Student: The target is an N-acetyltransferase from Bacillales: MYQYRQMNIEDYEQLIELWQQIEGLGLSEADSKESIAYYLQRNPGMSFVCVDNEKIVGTILSGHDGRRGFIYHMAVAPGYRGRKIANTLVSQCLSRLKQERIMKCHLMVLADNEAGQQFWSKLGWMKRDTILLYSSNT
The starting nanobody, numbered sequentially rather than by an antibody scheme, is: EVQLVESGGGLVQPGGSLRLSCAASGYTSSISYTGWYRQAPGKGREFVAAIFSSGSTYYADSVKGRFTISRDNSKNTVYLQMNSLRAEDTAVYYCAANKDEPPSRWYWGQGTQVTVSS

The predicted pose of the binder on its target:
């Protein structure tokens, strides 16, 4: 039986190791240990891991800006897919957002990530294809 | 595309040093993360060290204080200076890189063998 618990910065070595295995999951300066620590501190209790015998096999990194929630780094280890780990992690994230009175959550899926798009659609998430994402460095 | 080539592996005595190189070629301008990983026989791949585009670095506890990751942008090369080597450092060492641009992909080198034995 898998155990689900809040993510903490002591998990970082396992997080980076898992995230680097996930095709389509980019890593950037926002994923340095310092940046993840800052993110978790700013969003306490919002991110979760799935553990099998002390090994992290699933993650969800999430938070909110006081208005909307956001999910990043939804990851499940390759040998652990099809076991509803992702479903459970999403449910925990949404429950915590609701407790914080955040009533809507967003995420981004790469256009060529068909499996990810199908997963979110099956879970009832609405695709917002009339909105463009613009980015700039600060 | 990005291609990564590791070099600098070899046989070394305990307490010795090696410097690994990870030379990147191709479309390298958006590389946001370069990491070193290692895999000993019969074990899973484990994280060793990483350097982010900002220059920030992170090390596994098992190598902290002994290994140093660095980058020479003029050569598109990331180095892993390994000092005070121990038998448990014996492994194939891989470099890996990711871009912070679509498509988001992991790029892996072929690996270079490091053997620490007396």
């Amino acid at each position: 039986m898998y155990q689900y618990r809040q993510m903490n910065i002591e998990d970082y070595e396992q997080l980076i190791e898992l995230w680097q295995q996930i095709e389509g999951l980019g890593l950037s300066e926002a994923d340095s240990k310092e940046s993840i620590a800052y993110y978790l501190q700013r969003n306490p209790g919002m991110s979760f891991v799935c553990v099998d015998n002390e090994k992290i096999v699933g993650t969800i990194l999430s938070g909110h800006d006081g208005r909307r929630g956001f999910i990043y780094h939804m990851a499940v280890a390759p040998g652990y897919r099809g076991r509803k780990i992702a479903n459970t992690l999403v449910s925990q994230c949404l429950s915590r957002l609701k407790q914080e009175r955040i009533m809507k959550c967003h995420l981004m899926v790469l256009a060529d990530n068909e499996a990810g798009q199908q997963f979110w659609s099956k879970l009832g998430w609405m695709k917002r294809d009339t909105i463009l994402l613009y980015s700039s460095n600060t | 595309e990005v291609q990564l080539v590791e070099s600098g592996g070899g046989l070394v005595q305990p307490g010795g040093s090696l410097r690994l190189s990870c030379a990147a070629s191709g479309y390298t301008s958006s590389i946001s993360y370069t990491g070193w990983y290692r895999q000993a026989p019969g074990k899973g791949r484990e994280f060793v060290a990483a350097i982010f585009s900002s220059g920030s670095t992170y090390y596994a506890d098992s190598v902290k204080g002994r290994f140093t990751i660095s980058r020479d942008n003029s050569k598109n090369t990331v180095y892993l200076q390994m000092n005070s080597l121990r038998a448990e450092d014996t492994a194939v060492y891989y470099c890996a890189a990711n871009k912070d641009e679509p498509p988001s992909r992991w790029y892996w080198g072929q690996g270079t063998q490091v053997t620490v034995s007396s």

Tutor: All the structures, and every verdict on whether binding rises, falls or holds, are computed rather than measured.

Student: The first step is S32Y, in the binder's CDR1. What does the serine do, and how does tyrosine fare?

Tutor: Binder S32 hydrogen-bonds to the backbone of target L27 and rests against S28, both in a loop. The mutant is a poorer predicted binder, with no reliable placement on the target. A ring may be too bulky for a spot so near the backbone.

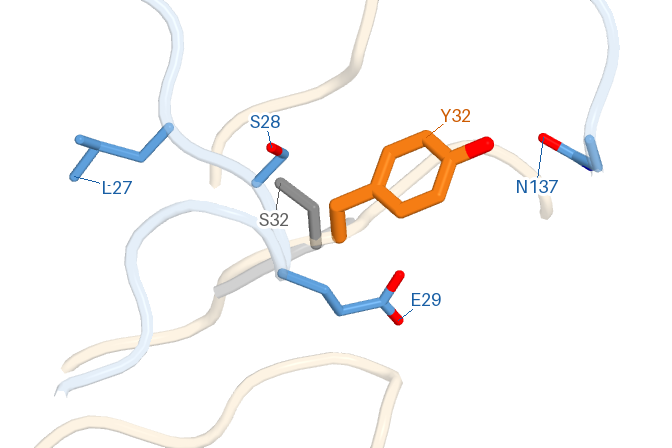
S32Y beside target L27, S28, E29 and N137, with the old side chain gray, the new one orange and target residues blue. Here and below, any dashes link polar atoms that lie close in one sampled model; the description keeps to bonds found in a majority of the models.

Student: What about F52L with Y58H, in CDR2?

Tutor: F52 lies against target S28, E29, D31 and S32, while Y58 meets Y12 and E13. The pair is inferior by the score, and its position on the target is uncertain. Both side chains shrink, plausibly losing packing surface, but I can't separate their effects.

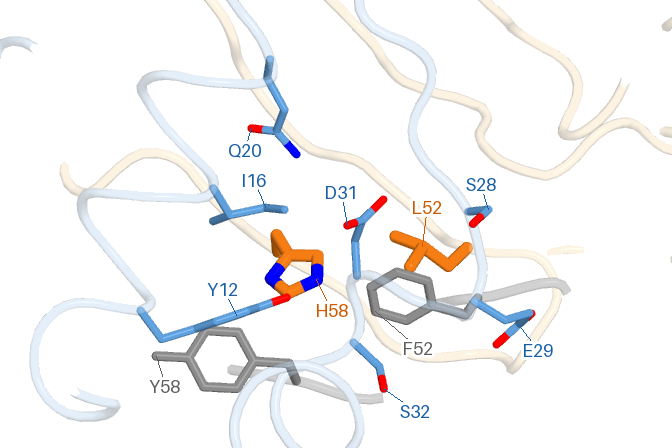
F52L and Y58H with target Y12, I16, Q20, S28, E29, D31 and S32.

Student: And S32F with S54M?

Tutor: Binder S32 holds the backbone of target L27, and S54, in CDR2, hydrogen-bonds to target E29. The modelled interaction gets weaker, and no dependable arrangement emerges. Neither replacement has a hydroxyl, so the loss of those bonds may be responsible.

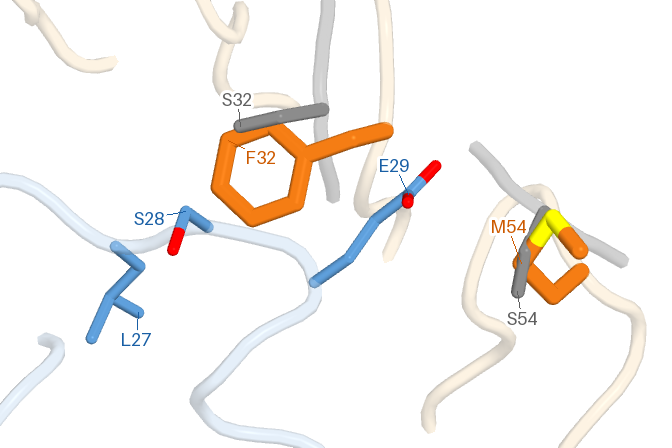
S32F and S54M near target L27, S28 and E29.

Student: How does S32L do alone?

Tutor: It replaces the same serine beside target L27 and S28, and also gives a poorer predicted binder that can't be placed with confidence. I infer that the starting arrangement suits a small hydrogen-bonding residue here better than a larger hydrophobic one. The starting design remains the baseline.

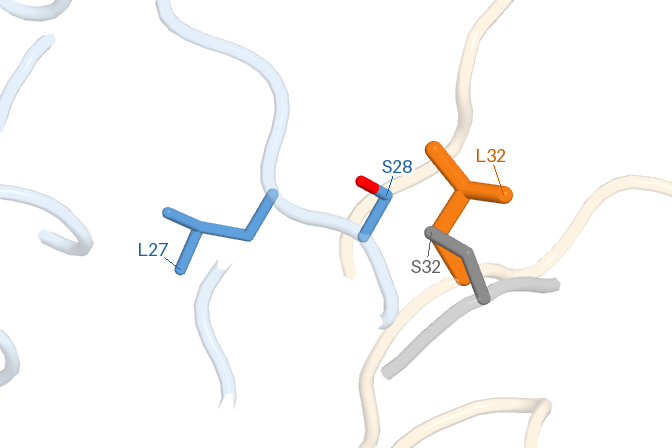
S32L next to target L27 and S28.

Student: Next door is Y33R.

Tutor: Y33 leans on target L27. Arginine is superior by the score and enters the baseline. R33 keeps that contact and adds packing and a hydrogen bond with Q20, on a target helix. The binder shifts: framework Y37 bonds to the backbone of Q20, F47 settles against Q20, and Y58 bonds to Y12, while F52 leaves target D31 and S32 and Y58 leaves E13. Arginine probably suits the spot because its long stem can touch leucine while its polar tip reaches glutamine.

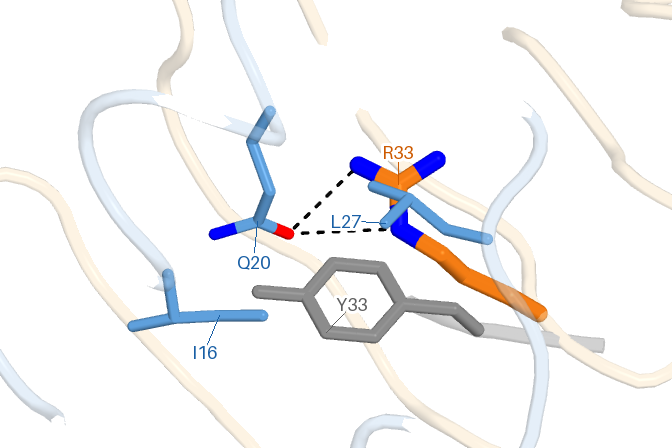
Y33R with target I16, Q20 and L27.

Student: What happens with N98M, in CDR3?

Tutor: In this baseline N98 only grazes target G26 and L27. The modelled interaction gets much weaker, with no trustworthy placement. Such light contacts don't explain that, though asparagine might help shape CDR3.

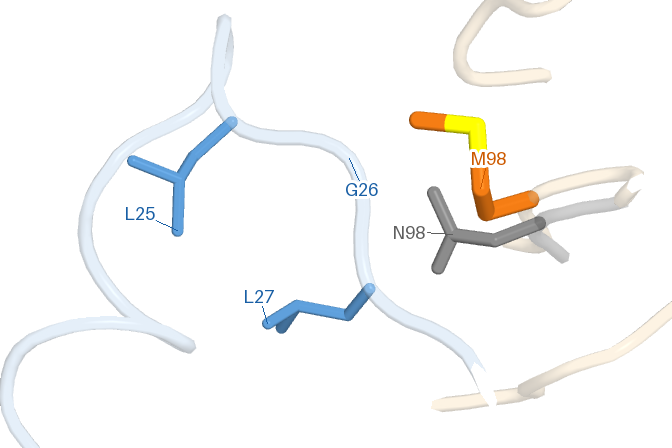
N98M near target L25, G26 and L27.

Student: Now S32E, E101D, P102E and S104W together?

Tutor: Binder S32 still bonds to the backbone of target L27. In CDR3, E101 has no lasting contact, P102 brushes target M108 and L133, and S104 sits on G26. This is a better predicted binder, and all four carry forward. E32 touches S28 and bonds to the backbone of E29, despite the like charge nearby. W104 lies on L110, while D101 and E102 make no stable contact. Binder F47 gains target E17 and Q21, P103 moves from M108 and L110 to G26, and R33 loses its packing on Q20. Tryptophan on leucine may help, but no mutation can be credited alone.

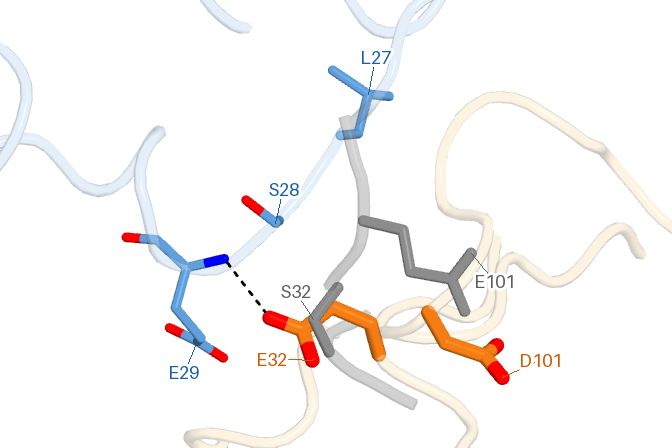
S32E and E101D with target L27, S28 and E29.

Student: What of S53T with Y58F?

Tutor: S53, in CDR2, hydrogen-bonds to target E29 through backbone and side chain. Y58 bonds to Y12 and packs against Y12 and I16. The result is inferior by the score. T53 keeps both bonds, but F58 retains only I16, and F47 loses target E17. The missing tyrosine hydroxyl is the likelier cause, although it isn't tested separately.

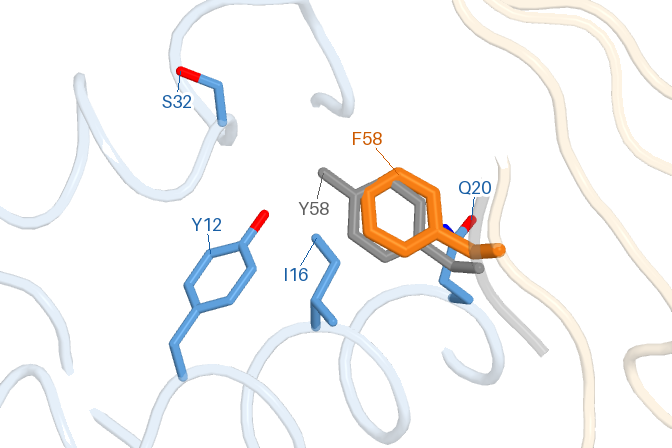
Y58F among target Y12, I16, Q20 and S32.

Student: And A50P with S54N?

Tutor: A50, in CDR2, hardly reaches target Q20, whereas S54 grips E29 through backbone and side chain. They make a far poorer predicted binder, with no credible docking. Proline could distort the binder's strand, or asparagine could misalign the bonds to E29.

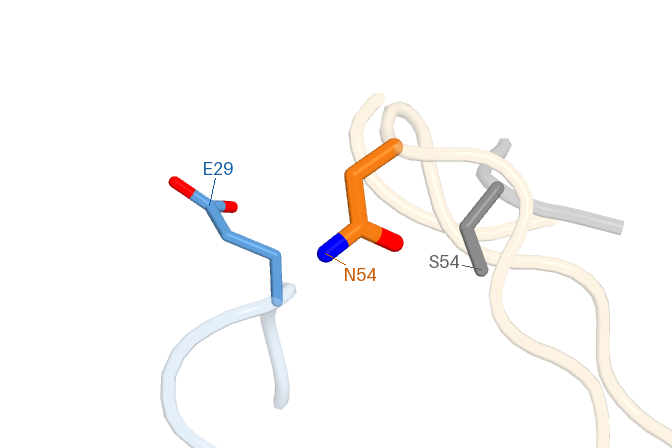
S54N beside target E29.

Student: Then F52P with Y59A?

Tutor: F52 covers target L27, S28 and E29, and Y59, also in CDR2, skims E17. The modelled interaction weakens sharply, and the placement becomes unreliable. Proline removes the ring and constrains the backbone just before S53 and S54, which may be the trouble, though Y59A could contribute.

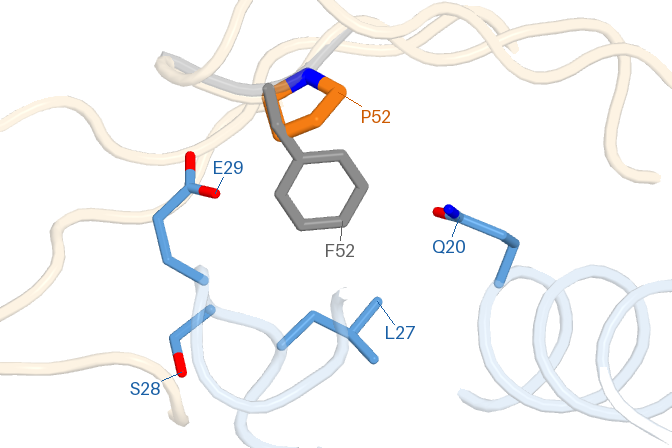
F52P, overlaid on the baseline's pose, with target Q20, L27, S28 and E29.

Student: How about R33Q, S53R, Y59E and P103I?

Tutor: R33 bonds to target Q20 and touches L27, S53 bonds to E29, Y59 skims E17, and P103 rests on G26. By the score, this set is far inferior, and it finds no convincing position. Possibly glutamine is too short to bridge Q20 and L27, arginine too big for the serine's site, or E59 repelled by E17.

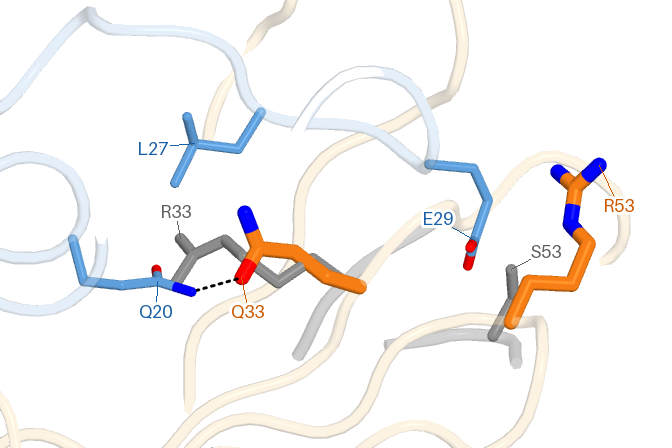
R33Q and S53R with target Q20, L27 and E29.

Student: What do E32K, A50V, Y59F and P103F give?

Tutor: E32 touches target S28 and bonds to the backbone of E29. A50 and Y59 lightly touch Q20 and E17 respectively, and P103 sits on G26. The variant is a much poorer predicted binder. K32 and F59 have no lasting contact, and F52 loses L27. Yet V50 packs against Q20, F103 keeps G26 and forms a backbone-to-backbone bond with L27, Y58 bonds to the backbone of target K33, and D100 bonds to N137. The contacts don't readily explain so large a drop, and lysine doesn't engage E29 despite its opposite charge.

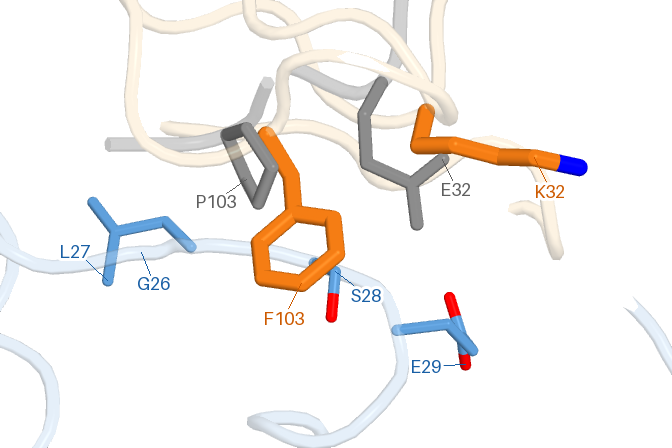
P103F and E32K beside target G26, L27, S28 and E29.

Student: And F52H with Y58M?

Tutor: F52 spans target L27 to E29, while Y58 engages Y12 and I16. The modelled interaction is much weaker, with no settled arrangement. Histidine is smaller and more polar than phenylalanine, and methionine lacks both ring and hydroxyl, so either could loosen the fit.

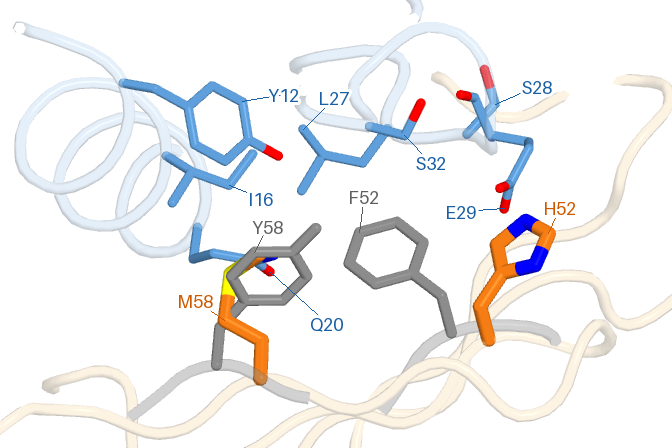
Y58M and F52H with target Y12, I16, Q20, L27, S28, E29 and S32.

Student: What about S54W with Y58R?

Tutor: These replace the hydroxyls that bond to target E29 and Y12. The pair scores as far inferior and can't be positioned reliably. Tryptophan may crowd E29, and arginine may be a poor match for the largely nonpolar patch of Y12 and I16.

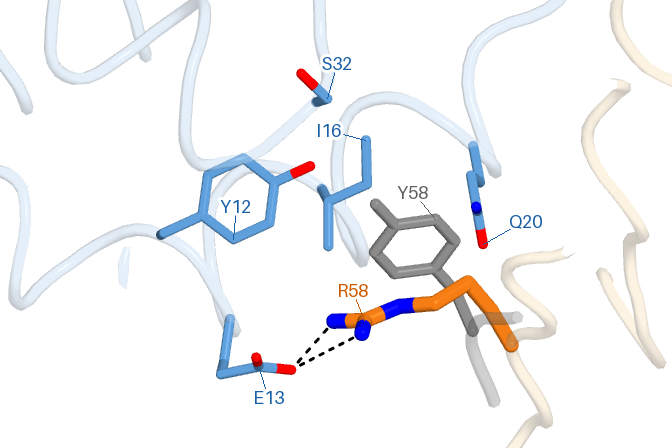
Y58R near target Y12, E13, I16, Q20 and S32.

Student: How do I31L and D100Q fare?

Tutor: Neither I31, in CDR1, nor D100, in CDR3, is in steady contact with the target. The modelled interaction gets stronger, so both join the baseline. The new residues make no steady contact either; S54 gains packing on target E29, and W106 loses L27. That doesn't explain the gain, which may come indirectly from loop shape or from shedding a negative charge.

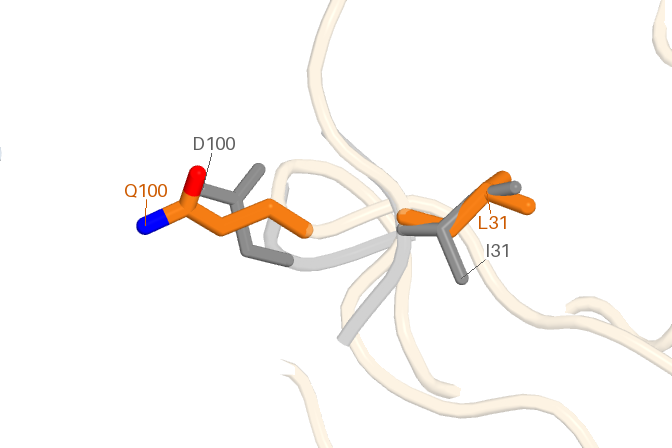
I31L and D100Q, with no target residue close enough to draw.

Student: And E32V with W104Q?

Tutor: E32 touches target S28 and bonds to the backbone of E29, close to its negative charge, while W104 lies on L110. This variant is superior by the score, and both mutations are kept. V32 keeps S28, and Q104 touches G26 as well as L110. S53 regains its bonds to E29 and W106 returns to L27, though S54 loses its packing on E29. Relief of charge repulsion may help, but the two mutations aren't separated.

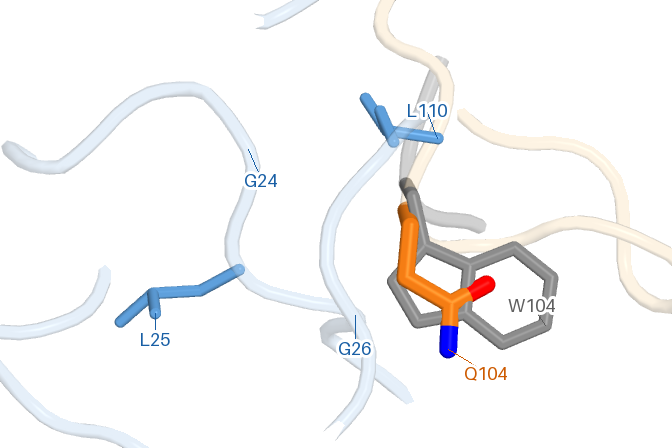
W104Q with target G24, L25, G26 and L110.

Student: Which design is best overall?

Tutor: That one. It is a far better predicted binder than the start, with a confidently modelled interface, and carries I31L, S32V, Y33R, D100Q, E101D, P102E and S104Q: EVQLVESGGGLVQPGGSLRLSCAASGYTSSLVRTGWYRQAPGKGREFVAAIFSSGSTYYADSVKGRFTISRDNSKNTVYLQMNSLRAEDTAVYYCAANKQDEPQRWYWGQGTQVTVSS

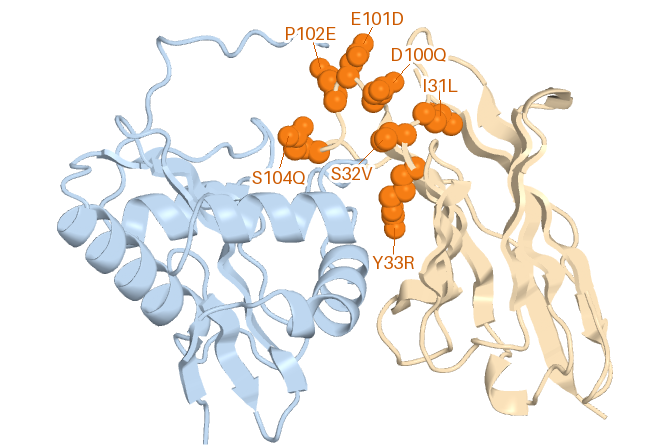
The final complex, with the target pale blue, the binder pale orange and side chains that differ from the start as orange spheres.

Student: What does this target want from a binder?

Tutor: The predictions favor holding its helix and the following loop together. A long, polar-tipped residue at binder position 33 bridges target Q20 and L27, and Y33R is the only gain traced to a single mutation. Y37 and F47 also hold Q20, and Y58 offers a ring and hydroxyl to Y12 and I16. Along the loop, F52 supplies an aromatic face for L27 and S28, compact V32 meets S28, and the small hydroxyl residues S53 and S54 bond to E29.

In CDR3, P103 and Q104 cover target G26, Q104 and R105 touch L110, and R105 forms a salt bridge with D112. W106 lies on I22, E23 and L27 and bonds to the backbone of L25, while framework W108 bonds to E23. R105 and both tryptophans are never varied, so their importance is inferred.

The predictions disfavor aromatics or leucine at position 32, at least in the starting design, and methionine at 98. Every variant that replaces F52, S54 or Y58 also scores as inferior, including one with proline at 52, though each comes with other mutations. The favored course is to keep those rings and small hydrogen-bonding side chains.